# Nanobody binding to NusA

The target was the probable transcription termination protein NusA from a Candidatus Aenigmatarchaeota archaeon.

Target sequence, possibly a single domain: MTIRLNTEAIRIVALFEQITGVAVKDCITDNDSVYFLVEPKKLGLAIGKGGVTIKTLKKMLGREIKVFEYADTPQGLIKNLIPQAREIKINNDQAEIQVNFKDRAAVIGRGGKNINMVKEFLYRMFKIKDIRLR

Starting nanobody, numbered sequentially along the chain: QVQLVESGGGLVQAGGSLRLSCAASRSISGASRMGWYRQAPGKQRELVADITYYGSTDYADSVKGRFTIARDNAKNTAYLQMNSLKPEDTAVYYCNAKLVRRGDYELWGQGTQVTVSS

Folding the sequences together gives this model.
């Protein structure tokens, strides 16, 4: 896999790690949001007491910030990225994820924003190219 | 209905360059993945390159180092820069986009001919 962070993402990761003390596995940025994938079991440290650390980062970056835990399996990472996931089936480079009908809109997000972020992390970490919500 | 429209194909001498474009006919929410496939006479269609919404790329071994895929998410447009073209690159090139709504589905372009003469 030849994933390369652009200059902006490299700087954002450096700032995040400096402020939180938590290692970043990966980072996705867009115009209004930054998404971090962090070491397992370090999410609380990254967020900080009462969310103060993330609130500080949000002010400094001028963007919404979301932080998720990395997992060593596709199923684990899917569950971390989509808490609404009920059943997860992985077949080659495809994932089938069951969510309740009422939750599908939230999982997809406005303009597909949330599911595109989920698909990107899954592709970078596990080469999963296709996600189907059932 | 959304349609993918390819452009930029044509005839070029070996060693030359072409830039293919693929645009959606109407505004769409960002495609989760866009890409190019090609089919030469008597051969099966093969992936050439694809790119995720956030810019992660995958290339066929036969084109690595010569072709570059990019996308403009604001325009829902993908570009394939083809350098150092060889006669074996001759094929119909098809644009593909995967959309996410209630489930993934694919859109295909009608194809554009690329012919590389020796």
């Amino acid at each position: 896999m030849t994933i390369r962070l652009n200059t902006e993402a490299i700087r954002i990761v450096a700032l995040f790690e400096q402020i939180t003390g938590v290692a970043v596995k990966d980072c996705i940025t867009d115009n209004d949001s930054v998404y971090f994938l962090v070491e397992p079991k370090k999410l609380g440290l990254a967020i900080g007491k009462g969310g103060v650390t993330i609130k500080t980062l949000k002010k400094m970056l001028g963007r919404e910030i979301k932080v998720f835990e990395y997992a060593d399996t596709p199923q684990g990472l899917i569950k971390n990225l989509i808490p609404q996931a009920r059943e997860i089936k992985i077949n080659n480079d495809q994932a089938e994820i069951q969510v309740n009908f009422k939750d599908r809109a939230a999982v997809i997000g406005r303009g597909g924003k949330n599911i595109n972020m989920v698909k990107e992390f899954l592709y970078r970490m596990f080469k999963i190219k296709d996600i189907r919500l059932r | 209905q959304v349609q993918l429209v390819e452009s930029g194909g044509g005839l070029v001498q070996a060693g030359g360059s072409l830039r293919l474009s693929c645009a959606a006919s109407r505004s769409i929410s960002g495609a989760s993945r866009m890409g190019w496939y090609r089919q030469a006479p008597g051969k099966q269609r093969e992936l050439v390159a694809d790119i995720t919404y956030y810019g992660s790329t995958d290339y066929a071994d036969s084109v690595k180092g010569r072709f570059t895929i990019a996308r403009d998410n604001a325009k829902n447009t993908a570009y394939l820069q083809m350098n150092s073209l060889k006669p074996e690159d001759t094929a119909v090139y098809y644009c593909n986009a995967k959309l996410v709504r209630r489930g993934d589905y694919e859109l295909w372009g009608q194809g554009t001919q690329v012919t590389v003469s020796s």

All structures and changes in binding described here were computed, not measured.

## CDR2 and the target helix around E120

Introducing S56N and V100T into the starting design gave much looser predicted binding. The binder's S56, in CDR2, had hydrogen-bonded to the target's E120 and R124 and rested against Y123, while V100, in CDR3, had lain against the target's I115 and K119. The mutant could not be placed reliably on the target. Asparagine may have been too large for the serine's space, or threonine too polar beside an isoleucine, but the effects could not be separated.

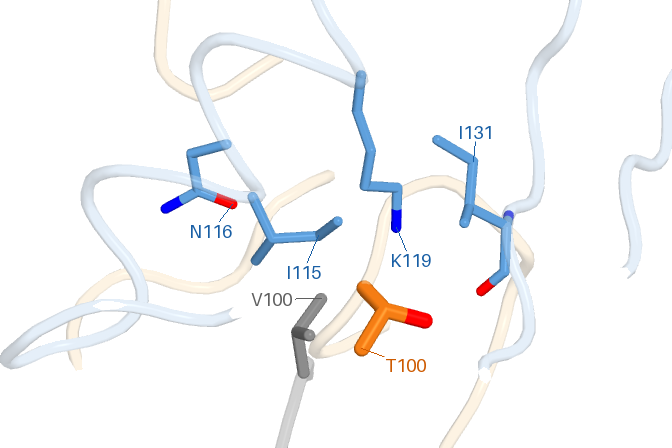
V100T near target I115, N116, K119 and I131, laid onto the earlier design's pose, with the old side chain gray, the new one orange and target residues blue. Each close-up shows one of several predicted models, with close polar atoms joined by dashes; the text goes by what most predictions agree on, which may be fewer bonds.

For binding to the target, Y54I was predicted to be highly detrimental. This CDR2 tyrosine had spread across the target's I28, N116, M117 and E120 and formed a hydrogen bond with D30. With isoleucine, no dependable binding arrangement emerged. A short, branched side chain probably could not cover the same surface as the flat ring, and it had no hydroxyl to offer.

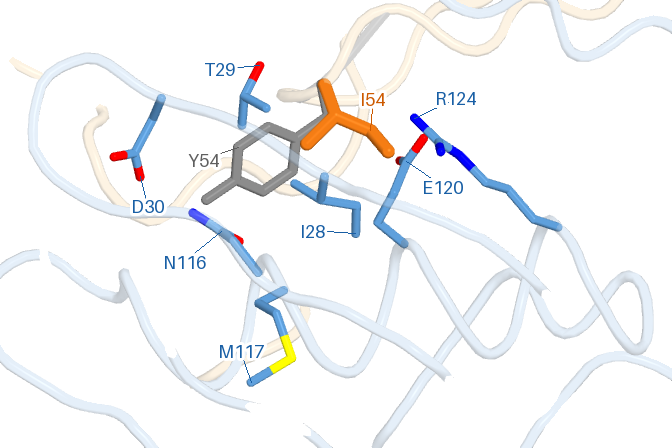
Y54I laid onto the earlier design's pose, near target I28, D30, N116, M117 and E120.

Under S56A, modelled binding was far worse, and the binder's position became uncertain. Alanine is serine without its hydroxyl, so this small mutation suggested that the hydrogen bonds to the target's E120 and R124 mattered, and that small size alone was not enough.

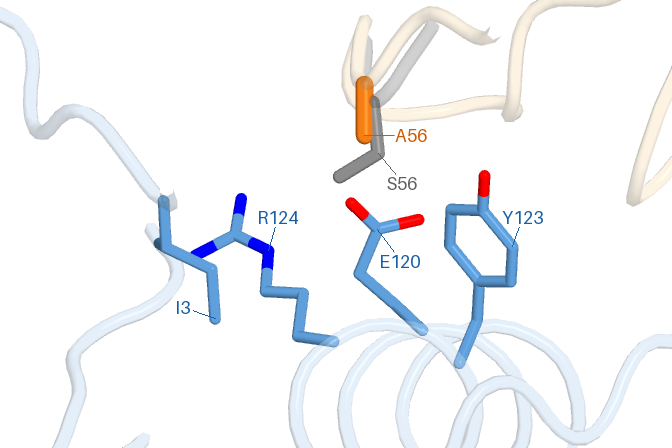
S56A beside target E120, Y123 and R124.

Modelling suggested that, with S56G and K98L, the binder lost much of its affinity. No convincing complex formed. K98, in CDR3, had only grazed the target's D130, although leucine did remove a positive charge near that acid. Glycine, like alanine, lacked the hydroxyl that had reached the target's E120 and R124, which may have been enough to explain the loss.

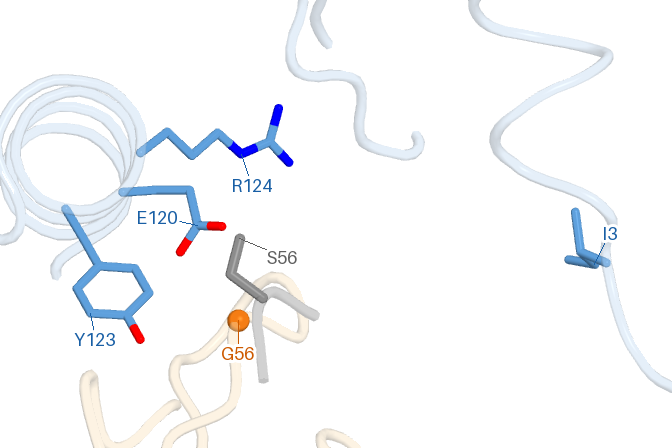
S56G beside target E120, Y123 and R124.

When Y54H, S56G and D104N were introduced together, predicted binding was much looser, again without a trustworthy placement. Besides shrinking the ring at 54 and removing the hydroxyl at 56, this mutant neutralized a CDR3 aspartate. D104 had sat near the like-charged D130 of the target, but it had also formed a salt bridge with K119. Any of these mutations could have contributed, and the starting design remained the running best.

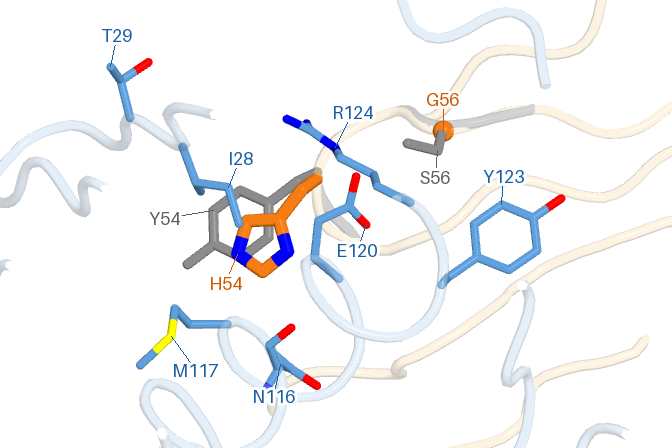
Y54H and S56G laid onto the earlier design's pose, near target I28, M117, E120, Y123 and R124.

## CDR3 and the hydrophobic patch

The combination of T52S, V100F and E106D was predicted to be beneficial for binding. Where valine had met the target's I115 and K119, F100 reached I108, I115, I131 and L133, a hydrophobic patch between helix and strand that plausibly suited a large aromatic ring. CDR3 also gained backbone-to-backbone hydrogen bonds, from R102 to the target's L133 and from D104 to I131, although R102 came close to the target's positively charged R104.

In CDR2, S52 kept threonine's hydrogen bond to the target's E120 but no longer leaned on Y123. Position 106 made no lasting contact with either side chain. Elsewhere, the binder's S29 left the target's G111, Y53 left N116, and Y54 lost its hydrogen bond to D30. The contacts pointed to F100 as the likeliest source of the gain, but it was not tested alone. All three mutations were carried into the new running best.

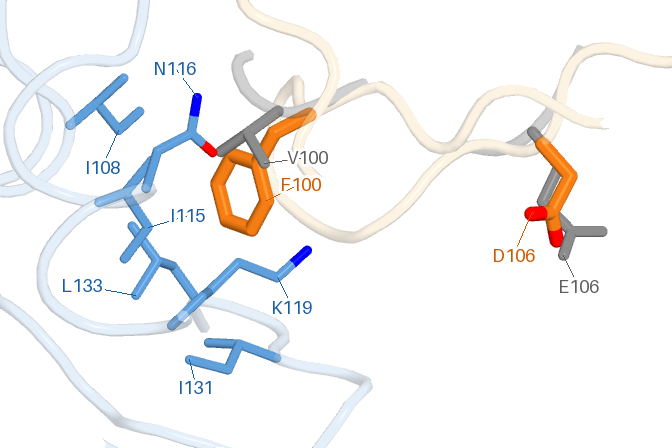
V100F and E106D, with target I108, I115, K119, I131 and L133.

Under G103E, predicted binding was essentially unaffected. The CDR3 glycine had only brushed the target's I131 and R132, and glutamate made no persistent contact, even with that arginine nearby. An added charge with no partner apparently offered little, and the mutation was not kept.

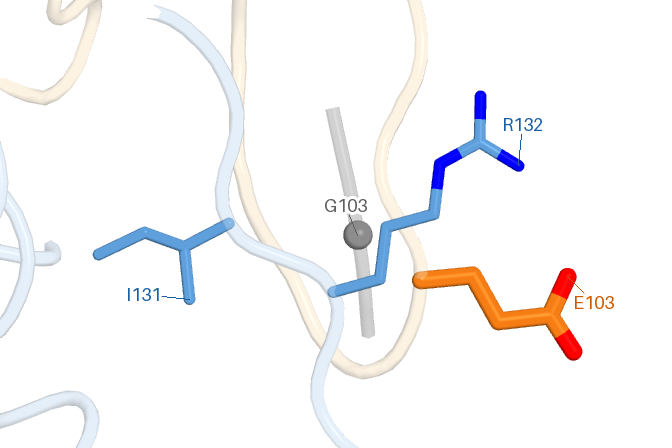
G103E near target I131 and R132.

## Charge pairs at the target's K129 and K119

Modelling suggested that, upon D58H, the binder lost affinity. D58, in CDR2, had lain against the target's K129 and formed a salt bridge with it, whereas histidine made only glancing contact with Y123. The binder's D50 also lost its salt bridge to K129, and S56 came away from Y123. Y54 gained contact with the target's M117, and R33 no longer sat near the like-charged K129, but these changes did not compensate. The lysine seemed to need both aspartates to hold it against the binder.

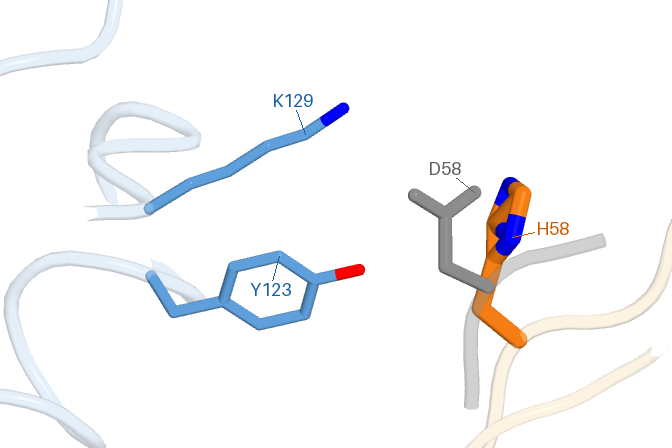
D58H beside target Y123 and K129.

Introducing G30T, G103W and D104K led to far looser predicted binding, with no well-defined complex. G30, in CDR1, had hydrogen-bonded through its backbone to the target's N116, and G103 had lightly touched I131 and R132. Both now carried side chains that needed room. D104 had bonded to the backbone of the target's I131 and paired with K119. Lysine might have suited the nearby D130, but it also put a positive charge where K119 had found a negative one. That reversal was a plausible cause, though not an isolated one.

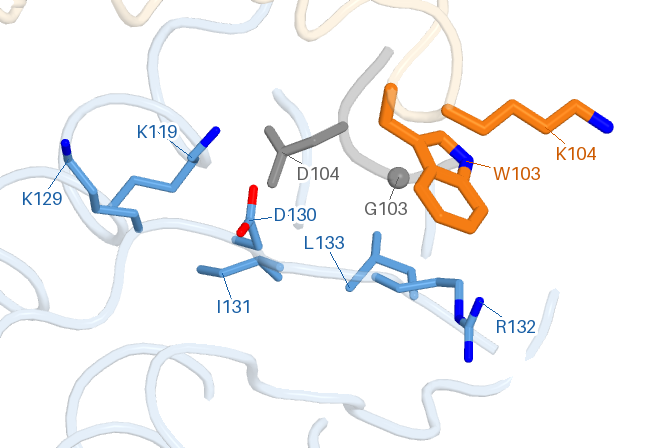
D104K and G103W laid onto the earlier design's pose, near target K119, D130, I131 and R132.

## CDR1 and the surface around the target's N116

For binding to the target, S32N was predicted to be beneficial. The CDR1 serine had touched and hydrogen-bonded to the target's K119. Asparagine lay against both K119 and N116, though the hydrogen bond was not seen in this model. A somewhat longer polar side chain may have filled this polar stretch of helix better. The contacts explained the gain only in part, since the binder also lost R33's contact with the target's Y123, S56's hydrogen bond to R124 and a salt bridge from K98 to D130. S32N joined the running best.

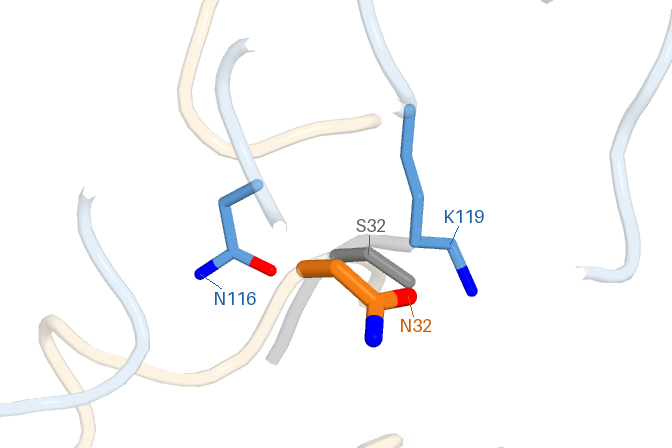
S32N beside target N116 and K119.

Under G30L, D50L and F100L, modelled binding was far worse, and the binder found no reliable position. G30 had offered its backbone to the target's N116, D50 in CDR2 had paired with K129, and F100 had covered I108, I115, K119, I131 and L133. Leucine added bulk at 30, removed the charge at 50 and had less reach at 100, so several causes were possible.

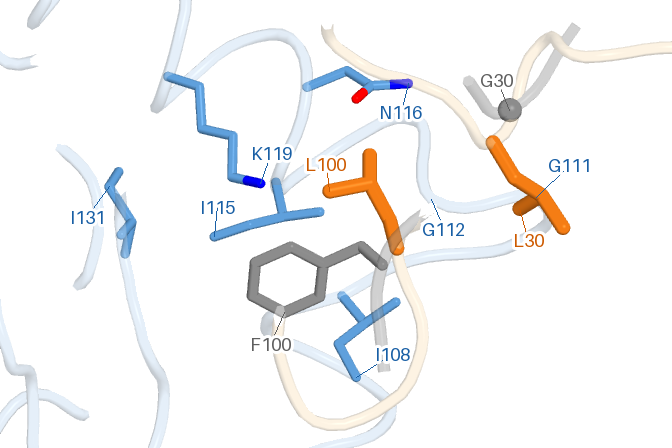
F100L and G30L near target I108, G111, I115, N116, K119 and I131.

Modelling suggested that G30K with D50V cost the binder much of its affinity. The arrangement of the complex was again uncertain, this time with F100 intact. Valine could not replace the salt bridge between D50 and the target's K129. Lysine at 30 might also have disturbed the backbone bond to the target's N116 or been repelled by nearby K113.

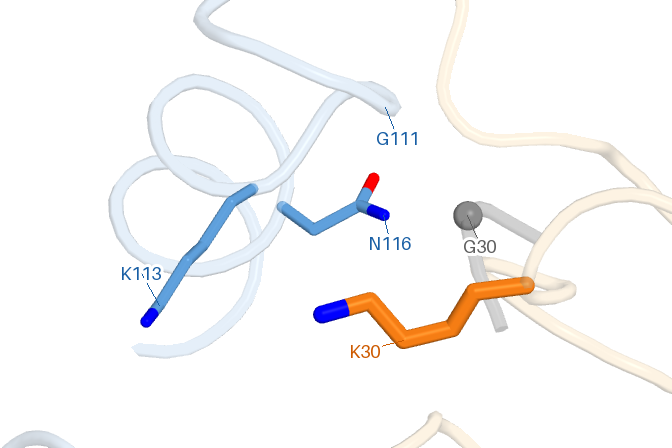
G30K laid onto the earlier design's pose, near target G111, K113 and N116.

## The CDR3 tip and the neighboring loops

With R102G and Y105I introduced, predicted binding was tighter. The binder's R102 had hydrogen-bonded to the target's L133 through the backbone, while its side chain sat close to the target's R104. Glycine kept the bond and removed the pairing of like charges. Neither tyrosine nor isoleucine at 105 held a steady contact with the target. Relief of repulsion was the simplest reading, although an indirect effect of Y105I on the loop could not be excluded. Both mutations entered the running best.

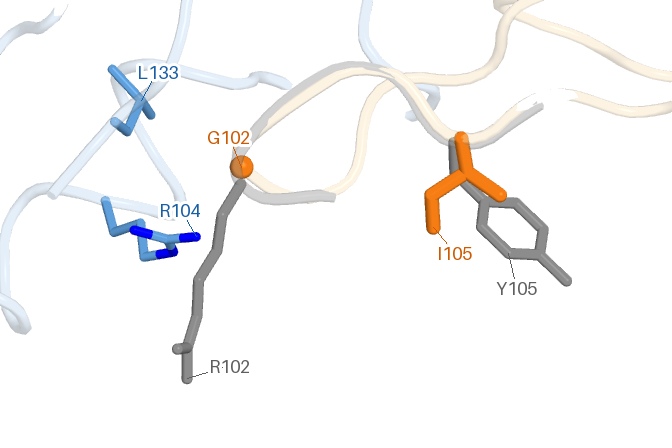
R102G and Y105I, with target R104 and L133.

Together, G30L, S52H and T57Y were predicted to be detrimental to binding. L30 made a backbone hydrogen bond with the target's G111 in place of glycine's bond to N116. H52 kept the hydrogen bond to the target's E120, pressed against E120 and N116, and bonded to the N116 backbone. T57, in CDR2, had hydrogen-bonded through its backbone to the target's Y123, which Y57 only skimmed. Y54 also regained its bond to the target's D30, and the S56 backbone bonded to E120. These additions did not yield a better design, perhaps because the larger side chains shifted the loops from a more favorable fit.

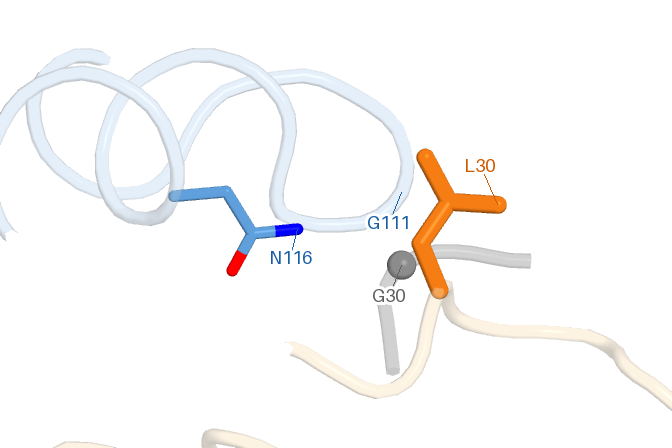
G30L near target G111 and N116.

Under Y54L, predicted binding was far worse. In the running best, Y54 had rested on the target's I28 and E120, and leucine touched the same residues, so the contacts did not explain the loss. Together with Y54I, the result suggested that an aliphatic side chain could not stand in for the shape or polarity of tyrosine.

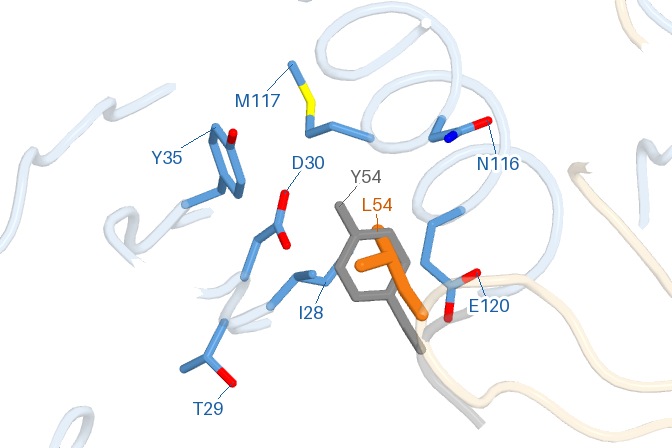
Y54L near target I28, D30, M117 and E120.

## The whole interface

The best design overall carried S32N, T52S, V100F, R102G, Y105I and E106D. Its predicted binding was far better than that of the starting design, and its interface was modelled with confidence.

Final sequence: QVQLVESGGGLVQAGGSLRLSCAASRSISGANRMGWYRQAPGKQRELVADISYYGSTDYADSVKGRFTIARDNAKNTAYLQMNSLKPEDTAVYYCNAKLFRGGDIDLWGQGTQVTVSS

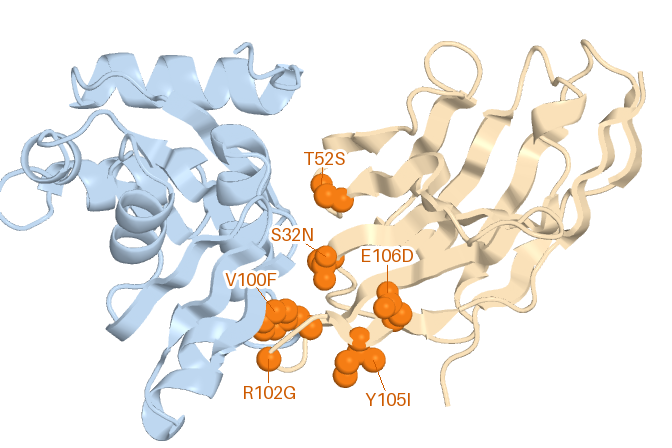
The final complex, with the target pale blue, the binder pale orange and the side chains that differ from the start as orange spheres.

The predictions favored a binder with a large hydrophobic ring, F100, on the target's I108, I115, I131 and L133, and a tyrosine at 54 over I28 and E120. They favored small hydroxyl side chains at 52 and 56 for hydrogen bonds to the target's E120, and asparagine at 32, which in the final model touched N116 and hydrogen-bonded to K119. The target's lysines were best met by acids, with D50 and D58 at K129 and D104 at K119. Backbone hydrogen bonds from G30, T57 and G102 to the target's N116, Y123 and L133 completed the interface.

The clearest things to avoid were aliphatic replacements for Y54, loss of the S56 hydroxyl and removal of the D58 charge. On evidence from combined mutations only, the predictions also disfavored side chains at 30, loss of the acids at 50 and 104, and a positive charge at 102 beside the target's R104.